The target is Immunity protein 8 from Neisseriaceae.

Target sequence: MAKAIEIISPNEIYSDLIFKDPVPPHTIEYKMINLELKAINLYDCAFEDFVPEIKDNFCVGIDLDIGTDDSDAADIFSVRICSPKWILHNCFQNQRVKWGAGMMIMNEFNHSVIKSEIEKILKECSKETWEKSLTYLLRFFSWEFEDYQC

Starting binder sequence: MSELERELLEFRREAREAYFRSGIIPEELKRKHEALAEKMRAGKMDKEFAEEQYQVVYQMMAYIRERGDGFELYLALREIKNVLWRLGKDA

Computed backbone of the complex, before any changes:
């Protein structure tokens, strides 16, 4: 029996009374949603201020606020940005194999390249619905609610 | 400092206290969160203040997420963070 990924939107959890939408949905409209990168976050500094000590030897986790261009709502997604040198020196101490899930691998740290690549991925993940777009996003990113699916 | 800004700071303080007490949002705090979010959606806030508060609320959420033990409070903070993003953009 196939298990469906349970999807939680921010509005579903607190908005029993807010989601009375007067406009009925159209089931055959071929309108793609437009995923939008609202912010890139780091725990202890602004993304624009982060500089690795060594430009080609780093691994930094980032959080992405991703939503749609017609709403202020966003879900948090996570990815690690790692250089090949860092992976070589740090991932094979106690293991022979490293699966690359949740990694963006780049040789040299660069803010604009990171942002541009993420925005390119978001275009490719933009589908007819949030739920479908989410299934594509999960190929690249961890989703803030995936640990609450039980 | 505006009344809205003071209400946000008080909510943040109460949220932190509720988290460390039990991780469960008291019903009164839940009502305050809903009222605050509605006022924030209808109001305005200083751009720099909204951006600073966005980062602080994000940090609180990241702290809770790593521990996995405050889901209701996490969701309340998340709504506030999303409205702060808009307030910082609109200012």
């Amino acid at each position: 029996m196939a298990k469906a990924i349970e999807i939680i939107s921010p509005n579903e959890i607190y908005s029993d009374l807010i989601f009375k939408d007067p406009v009925p949905p159209h089931t055959i409209e071929y309108k793609m949603i437009n995923l939008e990168l609202k912010a890139i976050n780091l725990y202890d500094c602004a993304f624009e201020d982060f500089v690795p000590e060594i430009k080609d030897n780093f691994c930094v986790g980032i959080d992405l606020d991703i939503g749609t261009d017609d709403s202020d709502a966003a879900d948090i997604f996570s990815v690690r940005i790692c250089s090949p040198k860092w992976i070589l020196h740090n991932c094979f101490q106690n293991q022979r194999v490293k699966w690359g899930a949740g990694m963006m691998i780049m040789n040299e740290f660069n803010h604009s390249v990171i942002k541009s690549e993420i925005e390119k991925i978001l275009k490719e993940c933009s589908k007819e619905t949030w739920e479908k777009s989410l299934t594509y996003l999960l190929r690249f990113f961890s989703w803030e609610f995936e640990d609450y699916q039980c | 400092m505006s009344e809205l800004e003071r209400e946000l700071l008080e909510f943040r303080r109460e949220a932190r206290e509720a988290y460390f007490r039990s991780g469960i949002i008291p019903e009164e705090l839940k009502r305050k969160h809903e009222a605050l979010a509605e006022k924030m959606r209808a109001g305005k806030m200083d751009k720099e203040f909204a951006e600073e508060q966005y980062q602080v609320v994000y940090q609180m959420m990241a702290y809770i997420r790593e521990r996995g033990d405050g889901f209701e409070l996490y969701l309340a903070l998340r709504e506030i963070k999303n409205v702060l993003w808009r307030l910082g953009k609109d200012a």

All structures and outcomes here come from computation, so better and worse reflect predictions, not measured affinities.

## Step 1: positions 63 and 81

Binder Y63 grazes target Y43, while binder K81 forms a salt bridge with target D65 and rests against I76. Do Y to W at position 63 and K to L at position 81 reduce the predicted hold on the target?

Yes, greatly, and no reliable pose emerges. Losing the charge pair may matter, though the substitutions are not tested separately.

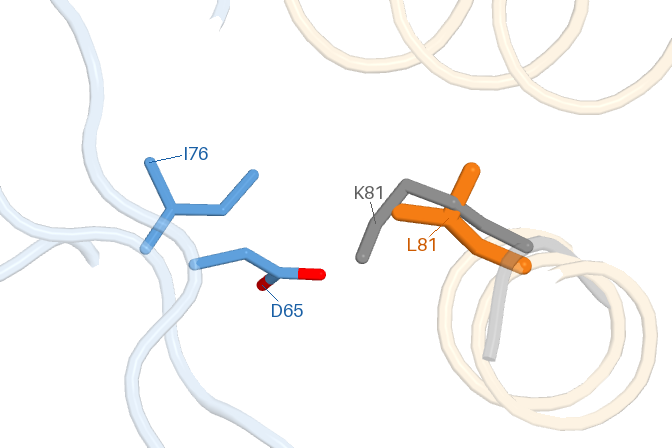
K to L at position 81 near target D65 and I76, with the old side chain gray, the new one orange and target residues blue. The close-ups each come from a single predicted structure, whose polar contacts are dashed; the text goes by what most predictions agree on, which may be fewer bonds.

## Step 2: position 78

Binder R78 forms salt bridges with target D75 and E144, hydrogen-bonds to the A74 backbone and lies against F145. Is R to H at position 78 likely to hurt the interaction?

No, it should actually help, and it becomes the running best. H78 packs against target D75 and F145 and hydrogen-bonds to E144, while binder Q55, Y58 and K81 gain contacts. The compact ring may let its neighbors settle closer.

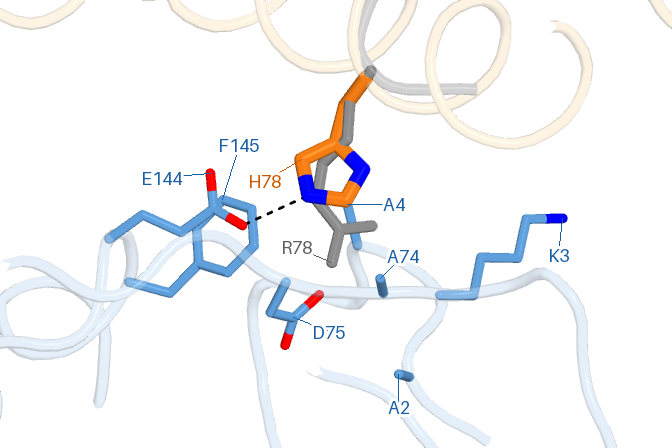
R to H at position 78 near target A74, D75, E144 and F145.

## Step 3: position 82

Binder N82 sits against target A73 and hydrogen-bonds to the A74 backbone. True or false: with N to L at position 82, predicted binding falls below the running best.

True, far below, and the binder's placement becomes uncertain. Leucine is similar in size, but its side chain cannot hydrogen-bond, a plausible cause.

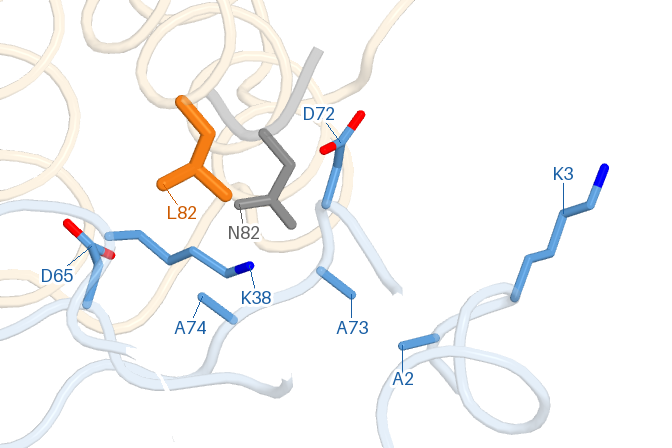
N to L at position 82 near target D72, A73 and A74.

## Step 4: positions 54 and 59

Binder Y54 touches target A39 and hydrogen-bonds to N41 and D65; binder Q59 bonds to the target's Y43 backbone. Do Y to H at position 54 and Q to M at position 59 impair predicted binding?

Yes, they do. H54 keeps only the D65 bond, and M59 merely leans on Y43. The thinner hydrogen-bond network probably contributes.

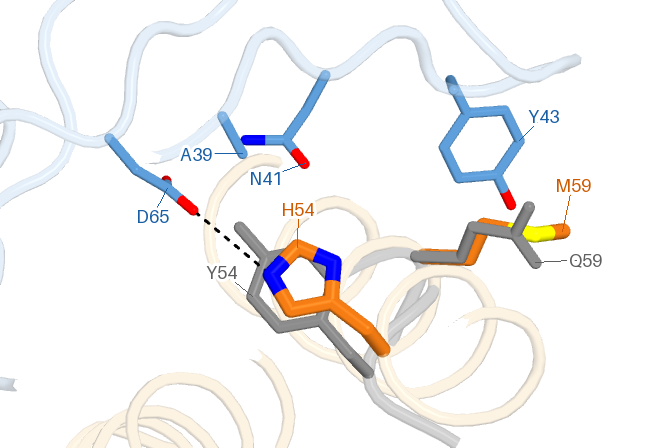
Y to H at position 54 and Q to M at position 59 near target A39, N41, Y43 and D65.

## Step 5: positions 8 and 30

Binder L8 and K30, in the first and second helices, have no lasting target contact. Do L to V at position 8 and K to R at position 30 loosen the modelled hold?

No, it becomes firmer, and both are carried forward. Neither new residue engages the target. Binder N82 gains contact with target D72, so the effect may be indirect.

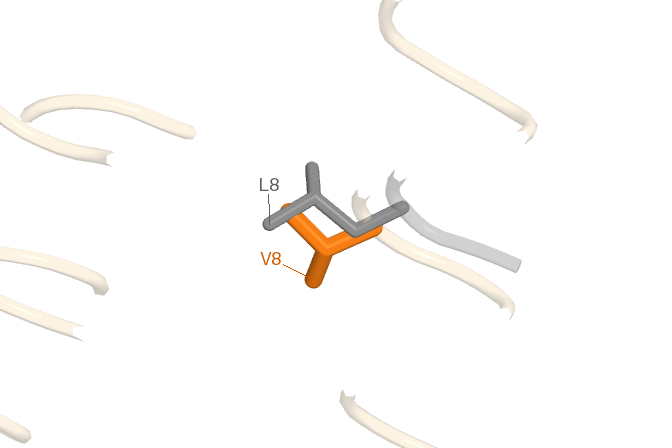
L to V at position 8, with no target residue close enough to draw.

## Step 6: positions 33 and 38

Binder H33 and E38, in the second helix, also lack steady target contacts. Are H to Q at position 33 and E to R at position 38 likely to hurt the interaction?

No, they should help, and both join the running best. Neither makes a steady contact, and binder H78 loses a hydrogen bond to target D75, so the contacts do not explain the gain.

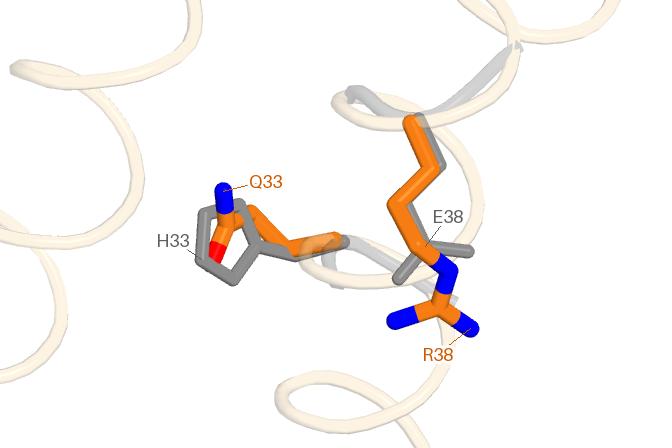
H to Q at position 33 and E to R at position 38, with no target residue close enough to draw.

## Step 7: position 82

Binder N82 now nestles against target D72, A73 and A74, keeping its backbone bond. True or false: with N to Y at position 82, the binder is predicted to bind less well.

True, much less well, with no dependable pose. Like leucine, tyrosine lacks the small amide that seems to suit this loop.

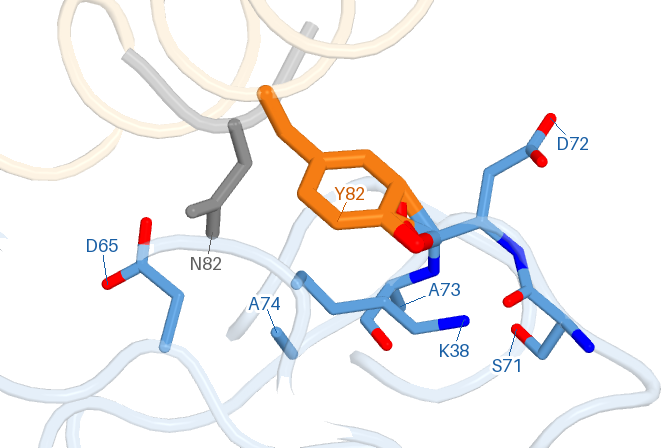
N to Y at position 82 near target D72, A73 and A74.

## Step 8: positions 59 and 82

Binder Q59 and N82 bond to the target backbone at Y43 and A74, respectively. Do Q to Y at position 59 and N to E at position 82 impair computed binding?

Yes, severely, leaving the pose unresolved. Both amides are gone, and glutamate may be repelled by target D72 and D75.

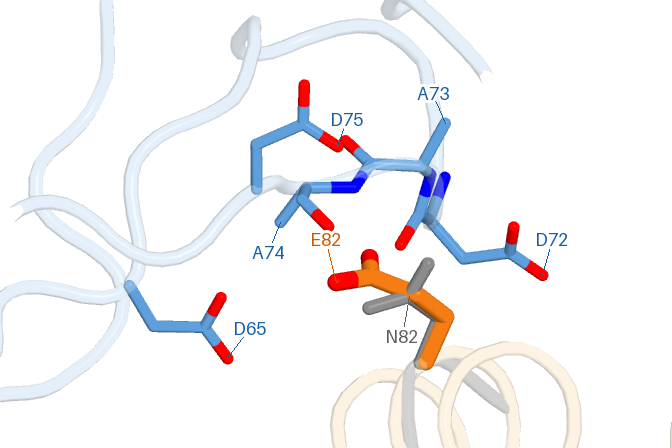
N to E at position 82, overlaid on the earlier pose near target D72, A73, A74 and D75.

## Step 9: positions 59 and 71

Binder Q59 bonds to the target's Y43 backbone, and binder F71 lies against target F145 and Y148. Do Q to D at position 59 and F to S at position 71 reduce the predicted hold?

Yes, sharply, and no convincing complex forms. Aspartate cannot donate a hydrogen bond and serine cannot cover an aromatic patch; either could be responsible.

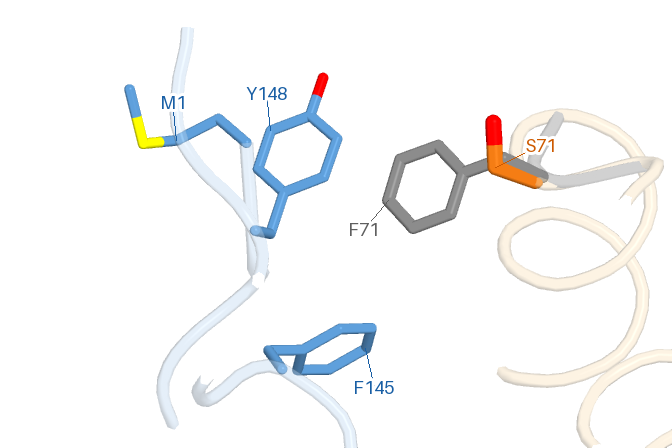
F to S at position 71, overlaid on the earlier pose near target F145 and Y148.

## Step 10: positions 55 and 58

Binder Q55 hydrogen-bonds to target N41. Binder Y58 packs against target N41, L42, D63 and I76, and bonds to D63. Are Q to N at position 55 and Y to W at position 58 likely to hurt the interaction?

Yes, they likely hurt it badly, and the docking is unreliable. Asparagine may fall short, while tryptophan adds bulk and lacks the hydroxyl.

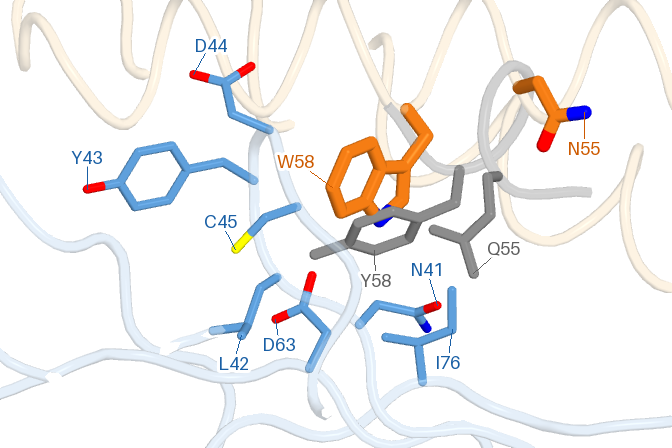
Q to N at position 55 and Y to W at position 58 near target N41, L42, D63 and I76.

## Step 11: position 74

Binder Y74 hydrogen-bonds to target E144 and rests against it and F145. True or false: Y to L at position 74 weakens predicted binding.

True, by a wide margin, with no trustworthy placement. Leucine offers neither the ring nor the hydroxyl that these neighbors appear to favor.

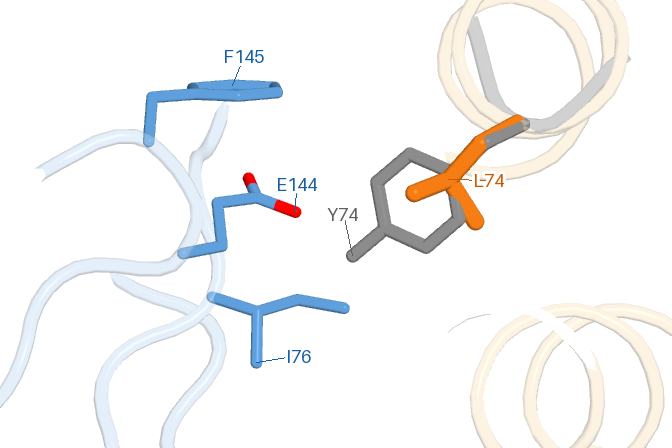
Y to L at position 74, overlaid on the earlier pose near target E144 and F145.

## Step 12: positions 62 and 81

Binder A62 touches target Y43, and binder K81 contacts target D65 and I76. Do A to K at position 62 and K to F at position 81 impair modelled binding?

Yes, heavily, and the pose is in doubt. Lysine may crowd Y43, and phenylalanine, like leucine earlier, cannot pair with D65.

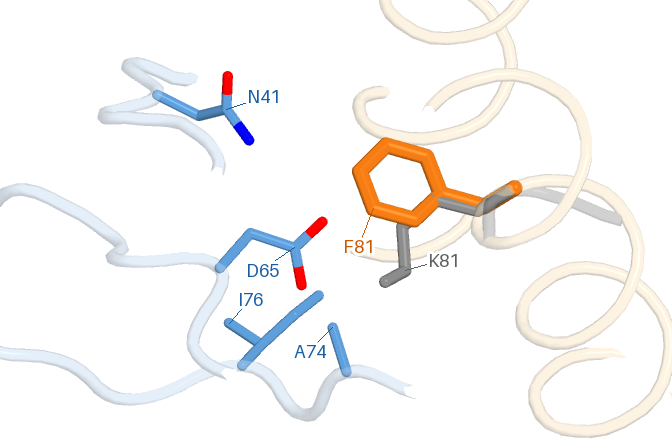
K to F at position 81, overlaid on the earlier pose near target D65 and I76.

## Step 13: position 54

Binder Y54 rests on target A39 and hydrogen-bonds to N41 and D65. Does Y to F at position 54 reduce the computed hold?

Yes, drastically, with no settled pose. Only the hydroxyl is removed, so its bonds appear important. The milder loss in step 4, where histidine keeps one of them, agrees.

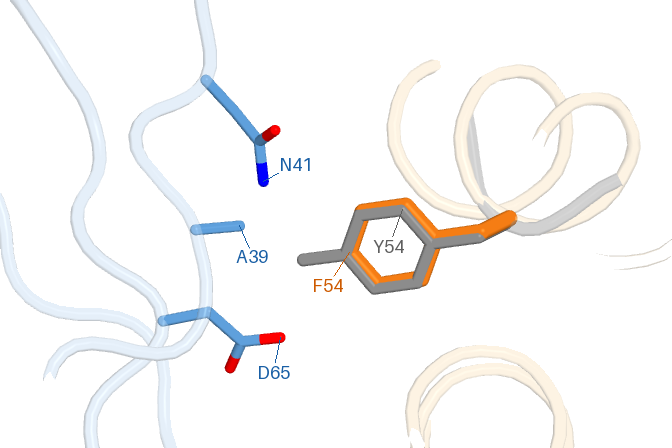
Y to F at position 54, overlaid on the earlier pose near target A39, N41 and D65.

## Step 14: positions 63 and 83

Binder Y63 packs against target Y43, and binder V83 brushes target D72. Are Y to I at position 63 and V to Y at position 83 likely to hurt the interaction?

Yes, they likely do. Both new residues keep those contacts, but binder R41 loses its salt bridge to target D72, and binder N82 its packing against A74. The fit around that loop may be disturbed.

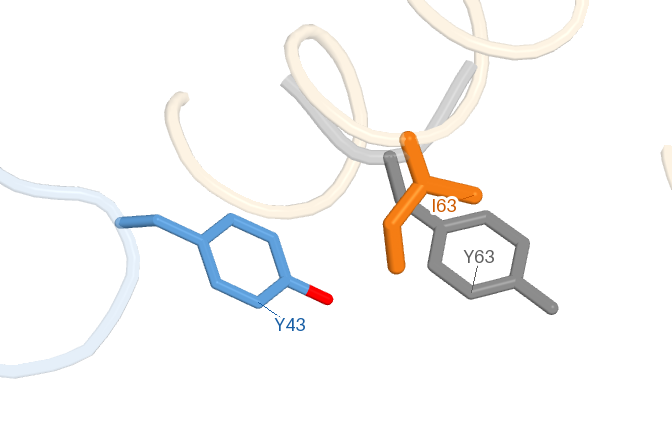
Y to I at position 63 near target Y43.

## Step 15: positions 41 and 85

Binder R41 pairs with target D72, while binder W85 lies against target K38 and bonds to its backbone. True or false: R to A at position 41 and W to A at position 85 lower predicted binding.

True, substantially. Neither alanine keeps a steady contact, and binder H78 slips off target F145. The methyl groups are probably too short to reach.

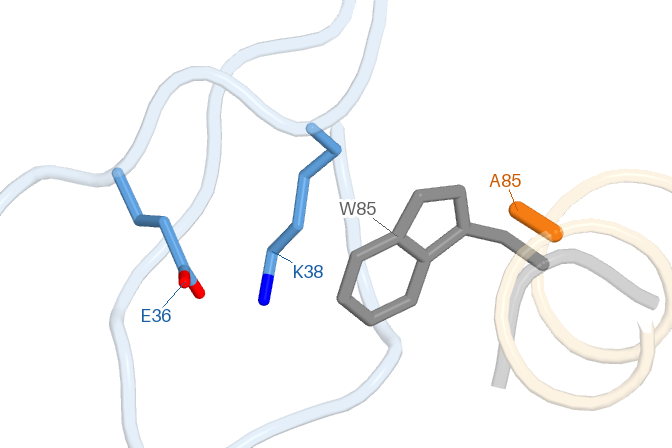
W to A at position 85 near target E36 and K38.

## Step 16: positions 58 and 82

Binder Y58 spans target N41, L42, D63 and I76, and binder N82 fits against target D72 to A74. Do Y to K at position 58 and N to S at position 82 impair predicted binding?

Yes, greatly, and no clear arrangement results. Lysine lacks the ring's broad face, and serine may be too short for the backbone bond.

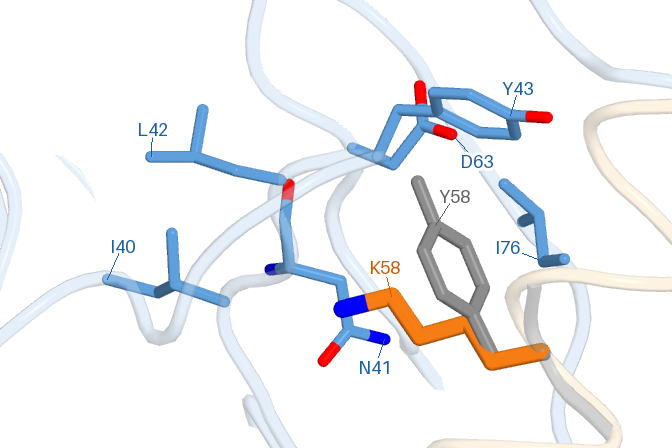
Y to K at position 58, overlaid on the earlier pose near target N41, L42, D63 and I76.

## Step 17: positions 55 and 58

Binder Q55 and Y58 hydrogen-bond to target N41 and D63, respectively. Do Q to K at position 55 and Y to S at position 58 loosen the expected hold?

Yes, very much, leaving the placement doubtful. Serine gives up the ring's packing and reach, though the lost amide at 55 may also count.

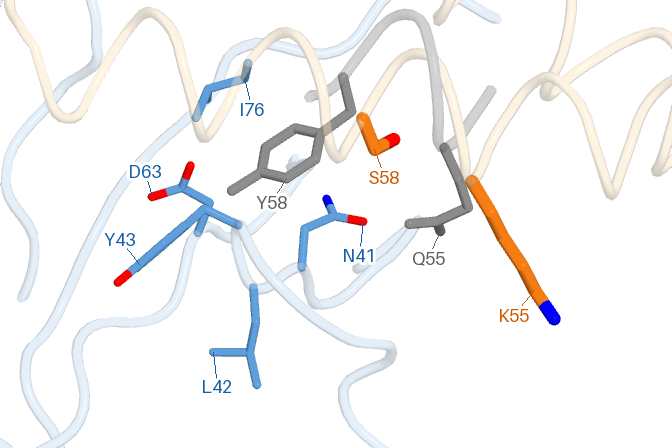
Q to K at position 55 and Y to S at position 58 near target N41, L42, D63 and I76.

## Step 18: positions 78 and 81

Binder H78 contacts target A74, E144 and F145, and binder K81 contacts target D65 and I76. Are H to S at position 78 and K to I at position 81 likely to hurt the interaction?

Yes, they likely hurt it severely, with no credible pose. Serine may not reach E144, and isoleucine forfeits the D65 salt bridge.

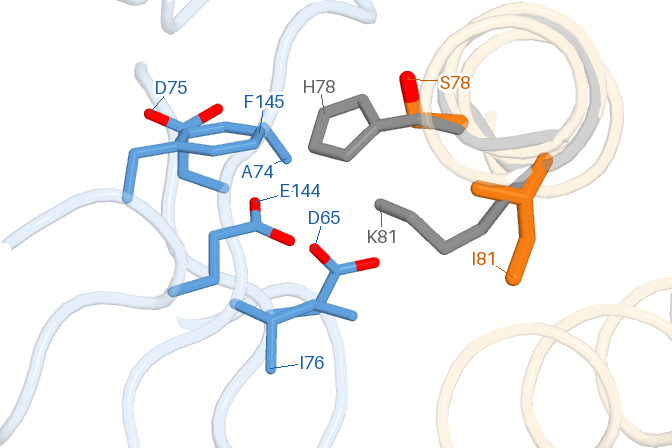
H to S at position 78 and K to I at position 81, overlaid on the earlier pose near target D65, I76, E144 and F145.

## What does this target want?

The overall best is the step 6 design, with V8, R30, Q33, R38 and H78. It is predicted to bind far better than the start, through a confidently modelled interface.

Final binder sequence: MSELEREVLEFRREAREAYFRSGIIPEELRRKQEALARKMRAGKMDKEFAEEQYQVVYQMMAYIRERGDGFELYLALHEIKNVLWRLGKDA

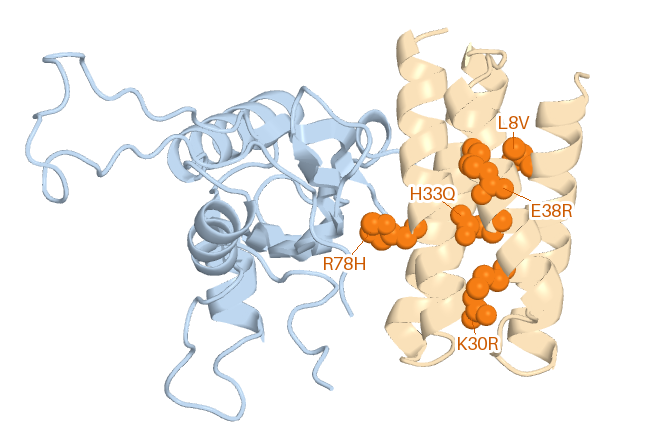
The final complex, with the target pale blue, the binder pale orange and side chains that differ from the start as orange spheres.

The predictions favor an interface carried by the binder's third and fourth helices. Single substitutions give the clearest evidence: a hydroxyl-bearing ring at 54 for target N41 and D65, tyrosine at 74 and histidine over arginine at 78 for target E144 and F145, and a small amide at 82 for the target's A74 backbone.

Paired substitutions suggest, less firmly, keeping binder Y58, F71 and W85 for broad packing, Q55 and Q59 for hydrogen bonds, a small A62, and positive charges at 41 and 81 facing target D72 and D65. Binder R65 and R86 also pair with target acids but go untested.

The predictions disfavor trading these polar contacts for hydrophobic side chains or stripping away the aromatic rings, while leaving room for gains away from the interface.